The target is a Mce-associated membrane protein from Allokutzneria, possibly a single domain of it: MFAVGVGLGVRELSARVETPVVPAVVLPETTSRNPSANQPGPDTVQLTQDAATHPHAEEIRELLQRHFSAINRGDYEVWKTTVVQARVQEMPQSKWRAEYESTQDGSIYVHRVDATAGGALRVMLSLVSVQDPSKAPPEMRAKCIRWRVVYPLVPENGNWKINHGLYNSARTARC

The starting design is an 81-residue minibinder: NDEDMTPEQRRERLAELDAEIDEIAKSWEQGDPNAKGKEADPEQSSVVLTEEEDAEQEAVLELIPRLWARRLRLVRLLAAQ

This is the structural model for those sequences.
Amino acid sequence: MFAVGVGLGVRELSARVETPVVPAVVLPETTSRNPSANQPGPDTVQLTQDAATHPHAEEIRELLQRHFSAINRGDYEVWKTTVVQARVQEMPQSKWRAEYESTQDGSIYVHRVDATAGGALRVMLSLVSVQDPSKAPPEMRAKCIRWRVVYPLVPENGNWKINHGLYNSARTARC
Amino acid sequence: NDEDMTPEQRRERLAELDAEIDEIAKSWEQGDPNAKGKEADPEQSSVVLTEEEDAEQEAVLELIPRLWARRLRLVRLLAAQ
């Protein structure tokens, strides 16, 4: 009787009780440490309580949301609005599309925002990236990668933009 | 215990928490400021964590919100004086 075992809503309706196909692999019964589904999780940017107290918290959340949504949708024009002009120049559309065409980013958490000299910010965040392994970094050719990164933000023409990351500032592990 | 502190003790504890949070943030910010991001130099990419390092960094991610909650409580206590 409880063969479904996963989270949802059989318990709700009986109109077609025969085979409720519920993607409950993300429910507590399935360990997320071994995500056999290779799913990145929700694509909404979430701030921890610490990050949410920052004076620019909502601006940062919106910037990052726009950035990751653009990647997930393959929207180069919107992605260009989120990064410094130097990064736009280094990533023409065809190169960008080749890098990101299989990428889906999710489980995006902003943990801390620090001010740096010159009015810049550093944003500590984590995310899960799912991609074709051939598009993953050479040091981790994996379908699913957990990232811990520091994004430098600088103002450009009155708007926050994501600058280049620092060398070796990103950390990765398999999902 | 925070409620039993004098204002001077609360300020001292707040400075200690700020230093601890800053040390954790520094362990996160490893990098050469002259290097480009991974897209600009694909041979200089990310640091792959061992299982042990990964577990340590997960523990750090859980620690930060607890330290901030303690910090916020001390700030509220100082403001109420």

The site centres on target strands bearing H111, R112, M124 and R146 to V150, plus the stretch from Y167 to A173. The binder meets it with two helices and the long loop between them. Structures and outcomes here are all computed, so a prediction, not an experiment, decides each verdict. Each round mutates the reference, meaning the best binder so far.

## Round 1

In the second helix, D54 forms salt bridges with target R146 and R148, and L61 rests on target H111. What follows from D54->I and L61->Q?

The pair is predicted to impair binding. The model cannot place this variant reliably, so its contacts are unknown, though losing the charge that suits two arginines is a plausible cause.

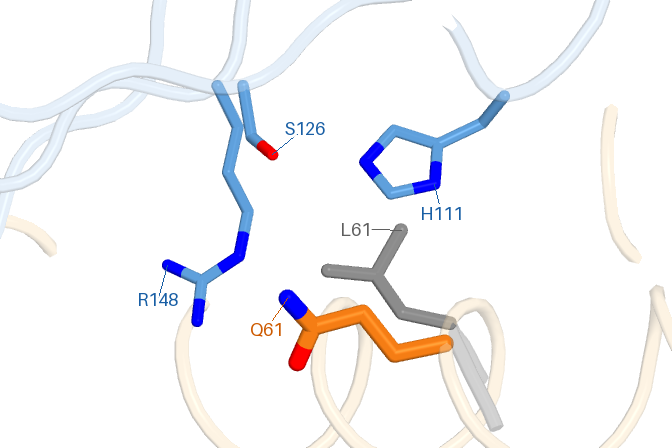
L61->Q near target H111, S126 and R148, with the old side chain gray, the new one orange and the target blue. Here and below, any dashes link polar atoms that lie close in one sampled model; a bond that most other predictions lack is treated as absent in the text.

## Round 2

Loop residue S46 hydrogen-bonds to target E139, while V47 pairs its backbone with target A170 and T172. Does the interface welcome S46->R, V47->Q and, at the arginine bridges, D54->W?

Predicted binding suffers, and again no dependable pose emerges. Bulkier residues may crowd the loop, and tryptophan cannot make D54's salt bridges.

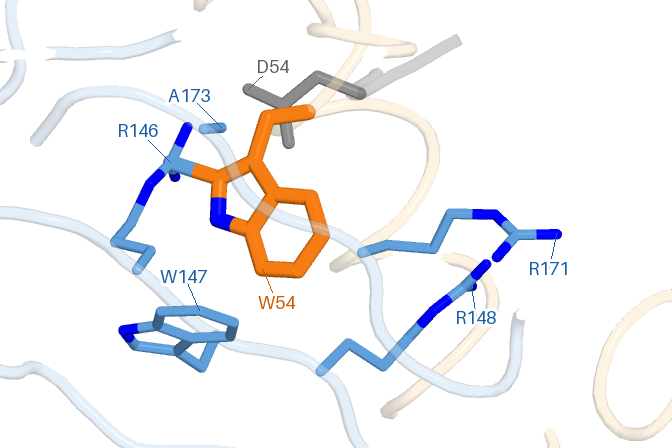
D54->W with target R146, W147, R148, R171 and A173.

## Round 3

In the loop, E39 bridges to target R87, and E43 has no lasting partner. What do E39->L and E43->R bring?

They are predicted to improve binding greatly, and this variant becomes the reference. In a shifted pose, L39 lies against target H164, while R43 bridges to target D105 and leans on W147. Arginine seems well suited to an acid beside an aromatic ring, but the mutations share the credit. Binder D18 and D22 also gain bridges to target R112 and R122.

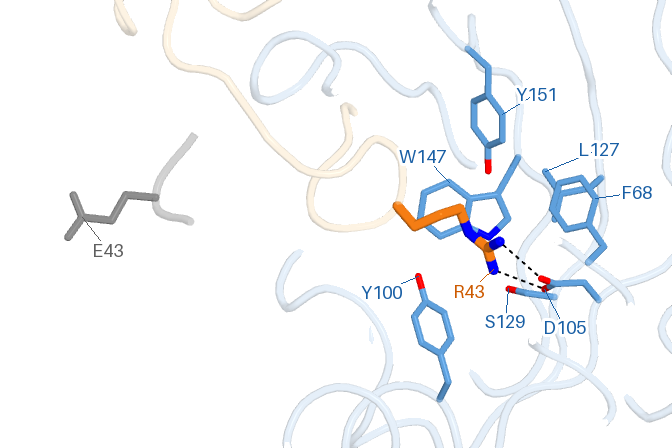
E43->R among target Y100, D105, W147 and Y151.

## Round 4

First-helix D18 now pairs with target R112, loop Q44 grazes target P137, and D54 holds its two arginines. How do D18->R, Q44->S and D54->L fare?

The model expects them to impair binding. The pose moves, and R18 reaches target D50 but sits near the like-charged R112. S44 finds no partner, and L54 only brushes target R146 and A173. Poorer charge matching is the likely cost.

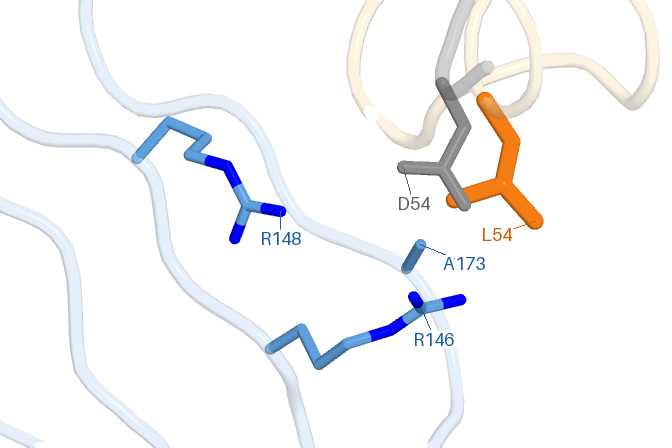
D54->L beside target R146, R148 and A173.

## Round 5

Loop A40 touches target Y167 and bonds to G165 through its backbone. In the second helix, V60 has no steady contact and W68 covers target Q49, D50 and T53. Do A40->V, V60->E and W68->Q matter?

Predicted binding hardly changes, so the reference stays. V40 keeps alanine's contacts, and E60 gains none. Q68 touches target D50 and bonds to the H111 backbone, perhaps offsetting the lost ring.

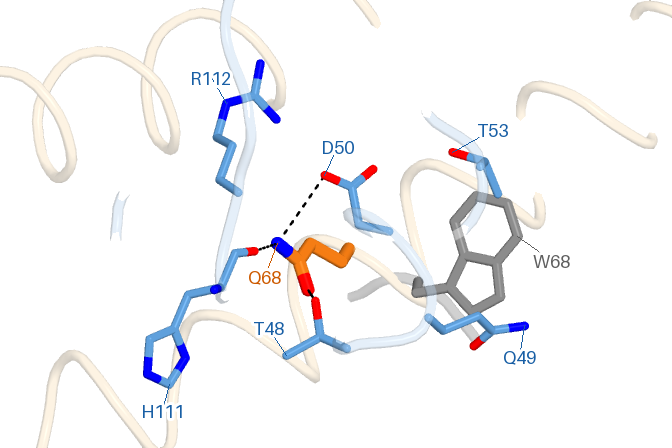
W68->Q near target Q49, D50, T53 and H111.

## Round 6

Along the second helix, Q57 contacts target R148 and I64 contacts target D50 and H111. What happens when Q57->A and I64->M accompany W68->Q at the Q49 to T53 patch?

The prediction is essentially level, and nothing is kept. With the pose shifted, A57 still touches target R148, M64 has no regular contact, and Q68 hydrogen-bonds to target D50 and the H111 backbone. Gains and losses may cancel.

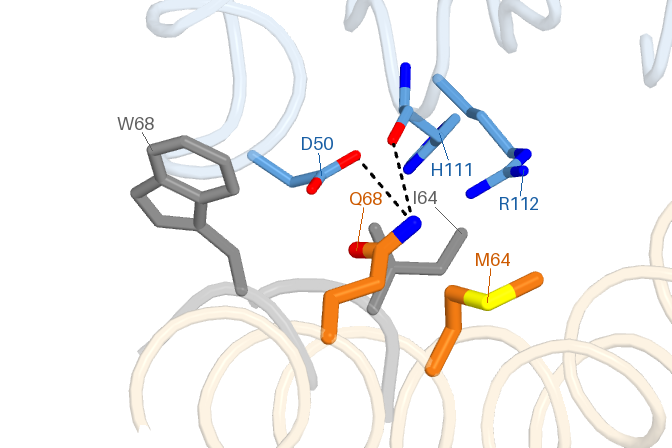
W68->Q and I64->M with target D50, H111 and R112.

## Round 7

Loop D32 pairs its backbone with target Y167, while Q30 and G37 skim the target around L166. What comes of Q30->K, D32->F and G37->M?

Together they are predicted to impair binding. The binder shifts, K30 loses touch, and F32 only grazes target N168. M37 now bonds to the target Y167 backbone, suggesting that the loop has rearranged unfavorably.

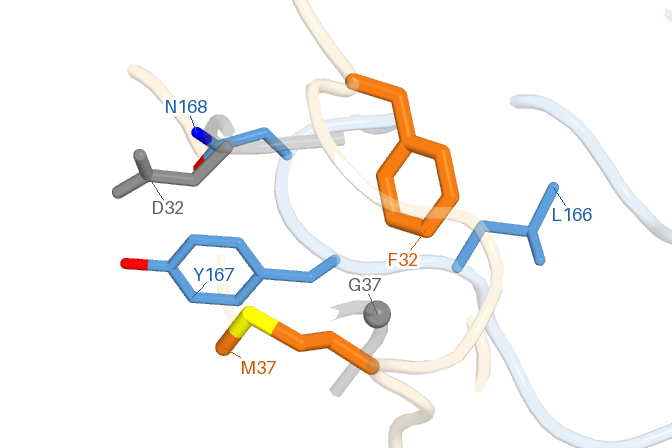
D32->F and G37->M along target L166, Y167 and N168.

## Round 8

D22 bridges to target R122, K38 bonds to the target Y167 backbone, and L39 sits on target H164. Each keeps its general character in D22->E, K38->R and L39->F, so what changes?

Binding is predicted to weaken. E22 loses its bridge yet stays near the acidic target D114. R38 trades Y167 for target E90 and H164, and F39 moves to target G165 and L166. Shape apparently matters alongside chemistry.

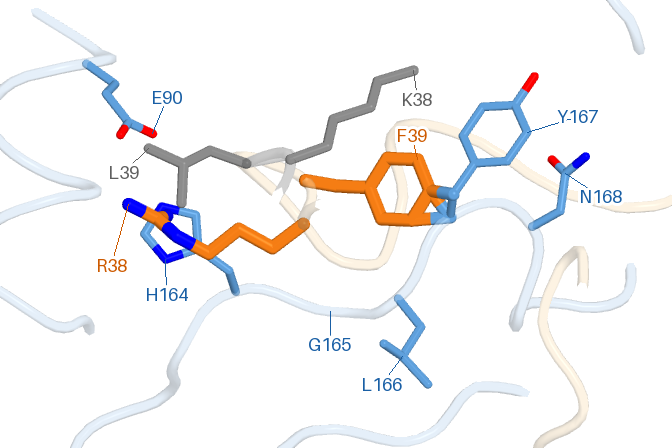
L39->F and K38->R near target E90 and H164 to N168.

## Round 9

S27 makes a backbone bond to target R171, L39 touches target H164, and S46 hydrogen-bonds to target E139, N168 and T172. Where do S27->K, L39->A and S46->E lead?

They are predicted to impair binding severely. In the altered pose K27 has no partner, and A39 leaves target H164 for G165. E46 loses serine's hydrogen bonds and puts a negative charge beside target E139, probably a major part of the damage.

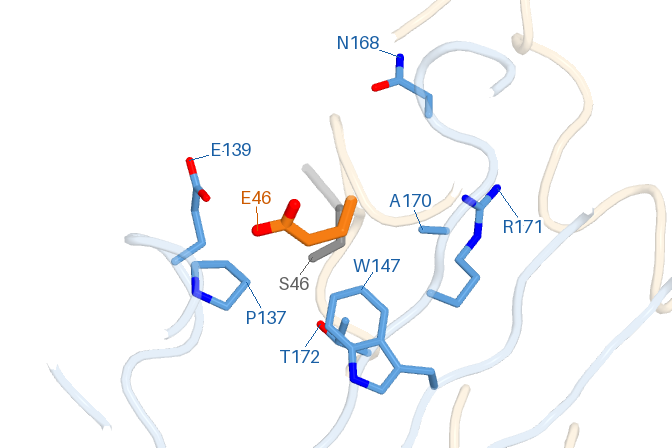
S46->E among target P137, E139, A170 and T172.

## Round 10

A40 lies on target Y167, W68 covers target Q49, D50 and T53, and second-helix P65 has no steady contact. What results from A40->V, P65->L and W68->Q?

This set is predicted to improve binding and becomes the reference. V40 retains its contacts, L65 grazes target T48 and H111, and Q68 bonds to target R112 and the H111 backbone. Round 5 differs only in having E60 and P65, so removing a proline from the helix may help, though E60 could have masked a gain there.

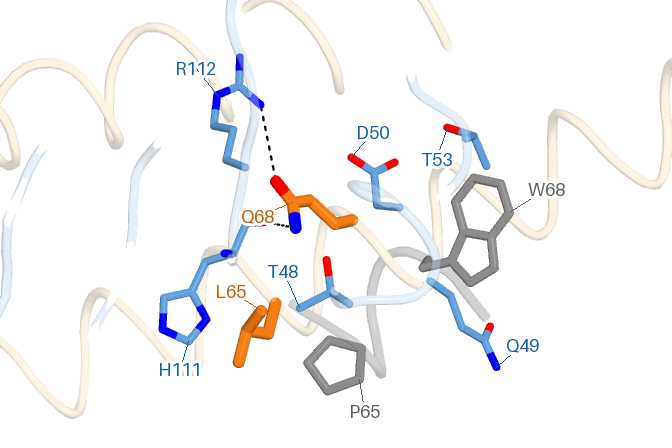
W68->Q and P65->L near target T48, D50, H111 and R112.

## Round 11

In the loop, D32 rests on target Y167, D41 bridges to target R87, and V47 lies against target N168 and R171. How does the binder take D32->K, D41->N and V47->T?

Its predicted binding declines. K32 and T47 keep their backbone bonds, but the pose shifts and N41 makes only a hydrogen bond to target R87. That lost bridge and reduced packing on target Y167 probably contribute.

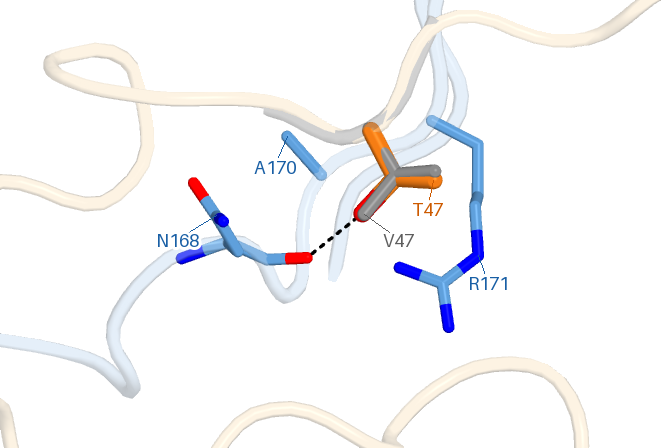
V47->T with target N168, A170 and R171.

## Round 12

Q30 has a backbone bond to target R171, V40 touches target Y167, and Q68 bonds to target H111 and R112. What if Q30->F joins two reversals, V40->A and Q68->W?

The combination is predicted to impair binding. A40 keeps its contacts, but W68 gives up the hydrogen bonds. As the pose moves, F30 settles on target M124 and R148 to V150, and binder W28 loses R148. The two rings may compete for one patch.

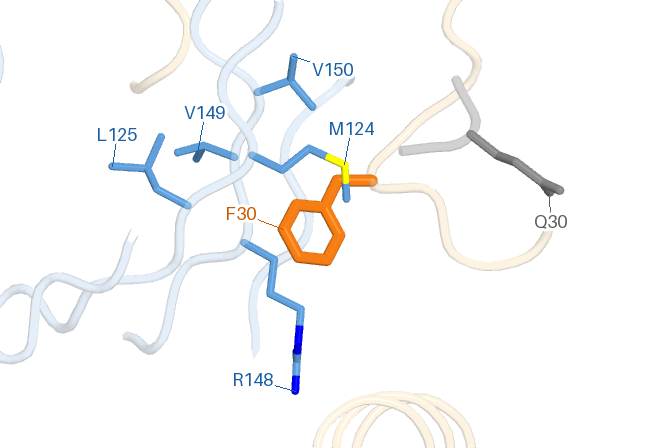
Q30->F against target M124, L125, R148, V149 and V150.

## Round 13

Loop S45 touches target Y167 and bonds to the N168 backbone, while second-helix R71 bridges to target D50. What is the effect of S45->F and R71->K?

Modelled binding is weaker. K71 keeps the bridge and F45 still touches target Y167, but the serine's hydrogen bond is gone, as are backbone bonds from binder D32 and S46. A disturbed loop seems the likelier cause.

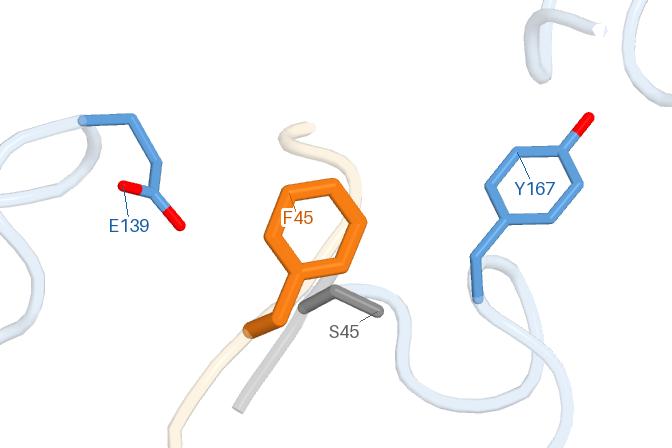
S45->F near target E139 and Y167.

## Round 14

S27 brushes target R171, Q57 contacts target R148, and I64 now rests on target M124. How do S27->T, Q57->A and I64->M turn out?

They are predicted to improve binding, giving a new reference. T27 has no steady partner, and A57 and M64 keep the old contacts, so direct contacts explain little. Binder A25 and W28 gain packing on target R112 and L125. The last two mutations were part of a neutral set in round 6, so T27 or the changed background may matter.

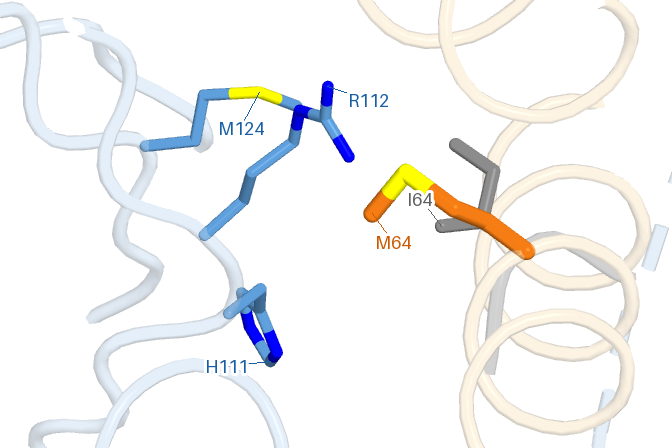
I64->M with target H111, R112 and M124.

## Round 15

L61 leans on target H111, and Q68 hydrogen-bonds to target D50 and the H111 backbone. What do L61->H and Q68->E do?

The prediction is impaired binding. H61 adds a hydrogen bond to target H111, but E68 loses both of glutamine's and faces the like-charged D50. Repulsion is a likely cost, and binder W28 also slips off target V149 and V150.

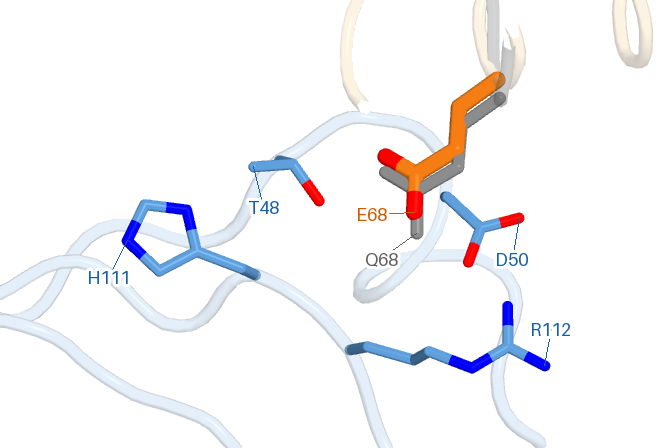
Q68->E beside target T48, D50, H111 and R112.

## What the target asks of a binder

The best design comes from round 14 and is predicted, with a confidently modelled interface, to bind far better than the start. It carries S27->T, E39->L, A40->V, E43->R, Q57->A, I64->M, P65->L and W68->Q: NDEDMTPEQRRERLAELDAEIDEIAKTWEQGDPNAKGKLVDPRQSSVVLTEEEDAEAEAVLELMLRLQARRLRLVRLLAAQ

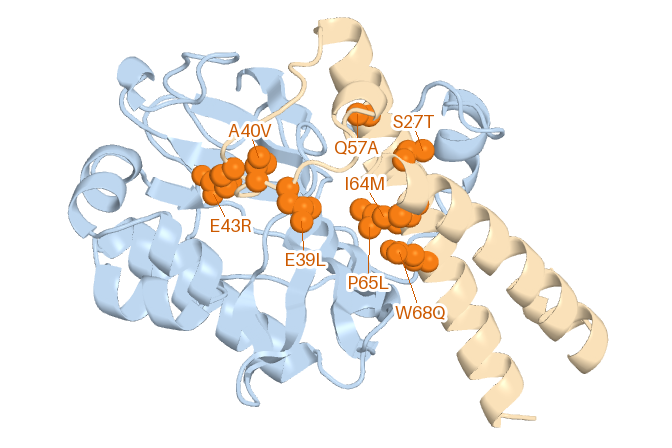
The final complex, with the target pale blue, the binder pale orange and the changed side chains as orange spheres.

Since mutations always came in groups, each position's role is inferred. The predictions favor a loop whose backbone pairs with target G165, Y167, A170 and T172, with small hydroxyl side chains at binder 45 and 46. They favor leucine at binder 39 against target H164, arginine at 43 by target D105 and W147, and the aromatic W28 over target M124 and R148 to V150.

Acids at binder 54 and 58 suit target R146 and R148, as D41 suits target R87. Near target D50 and H111, the preferred helix has leucine in place of proline at 65, a neutral amide at 68 and a positive charge at 71. The predictions disfavor hydrophobic residues at binder 54, bulk at 45 and 46, a second ring competing with W28, and acids facing target E139 or D50.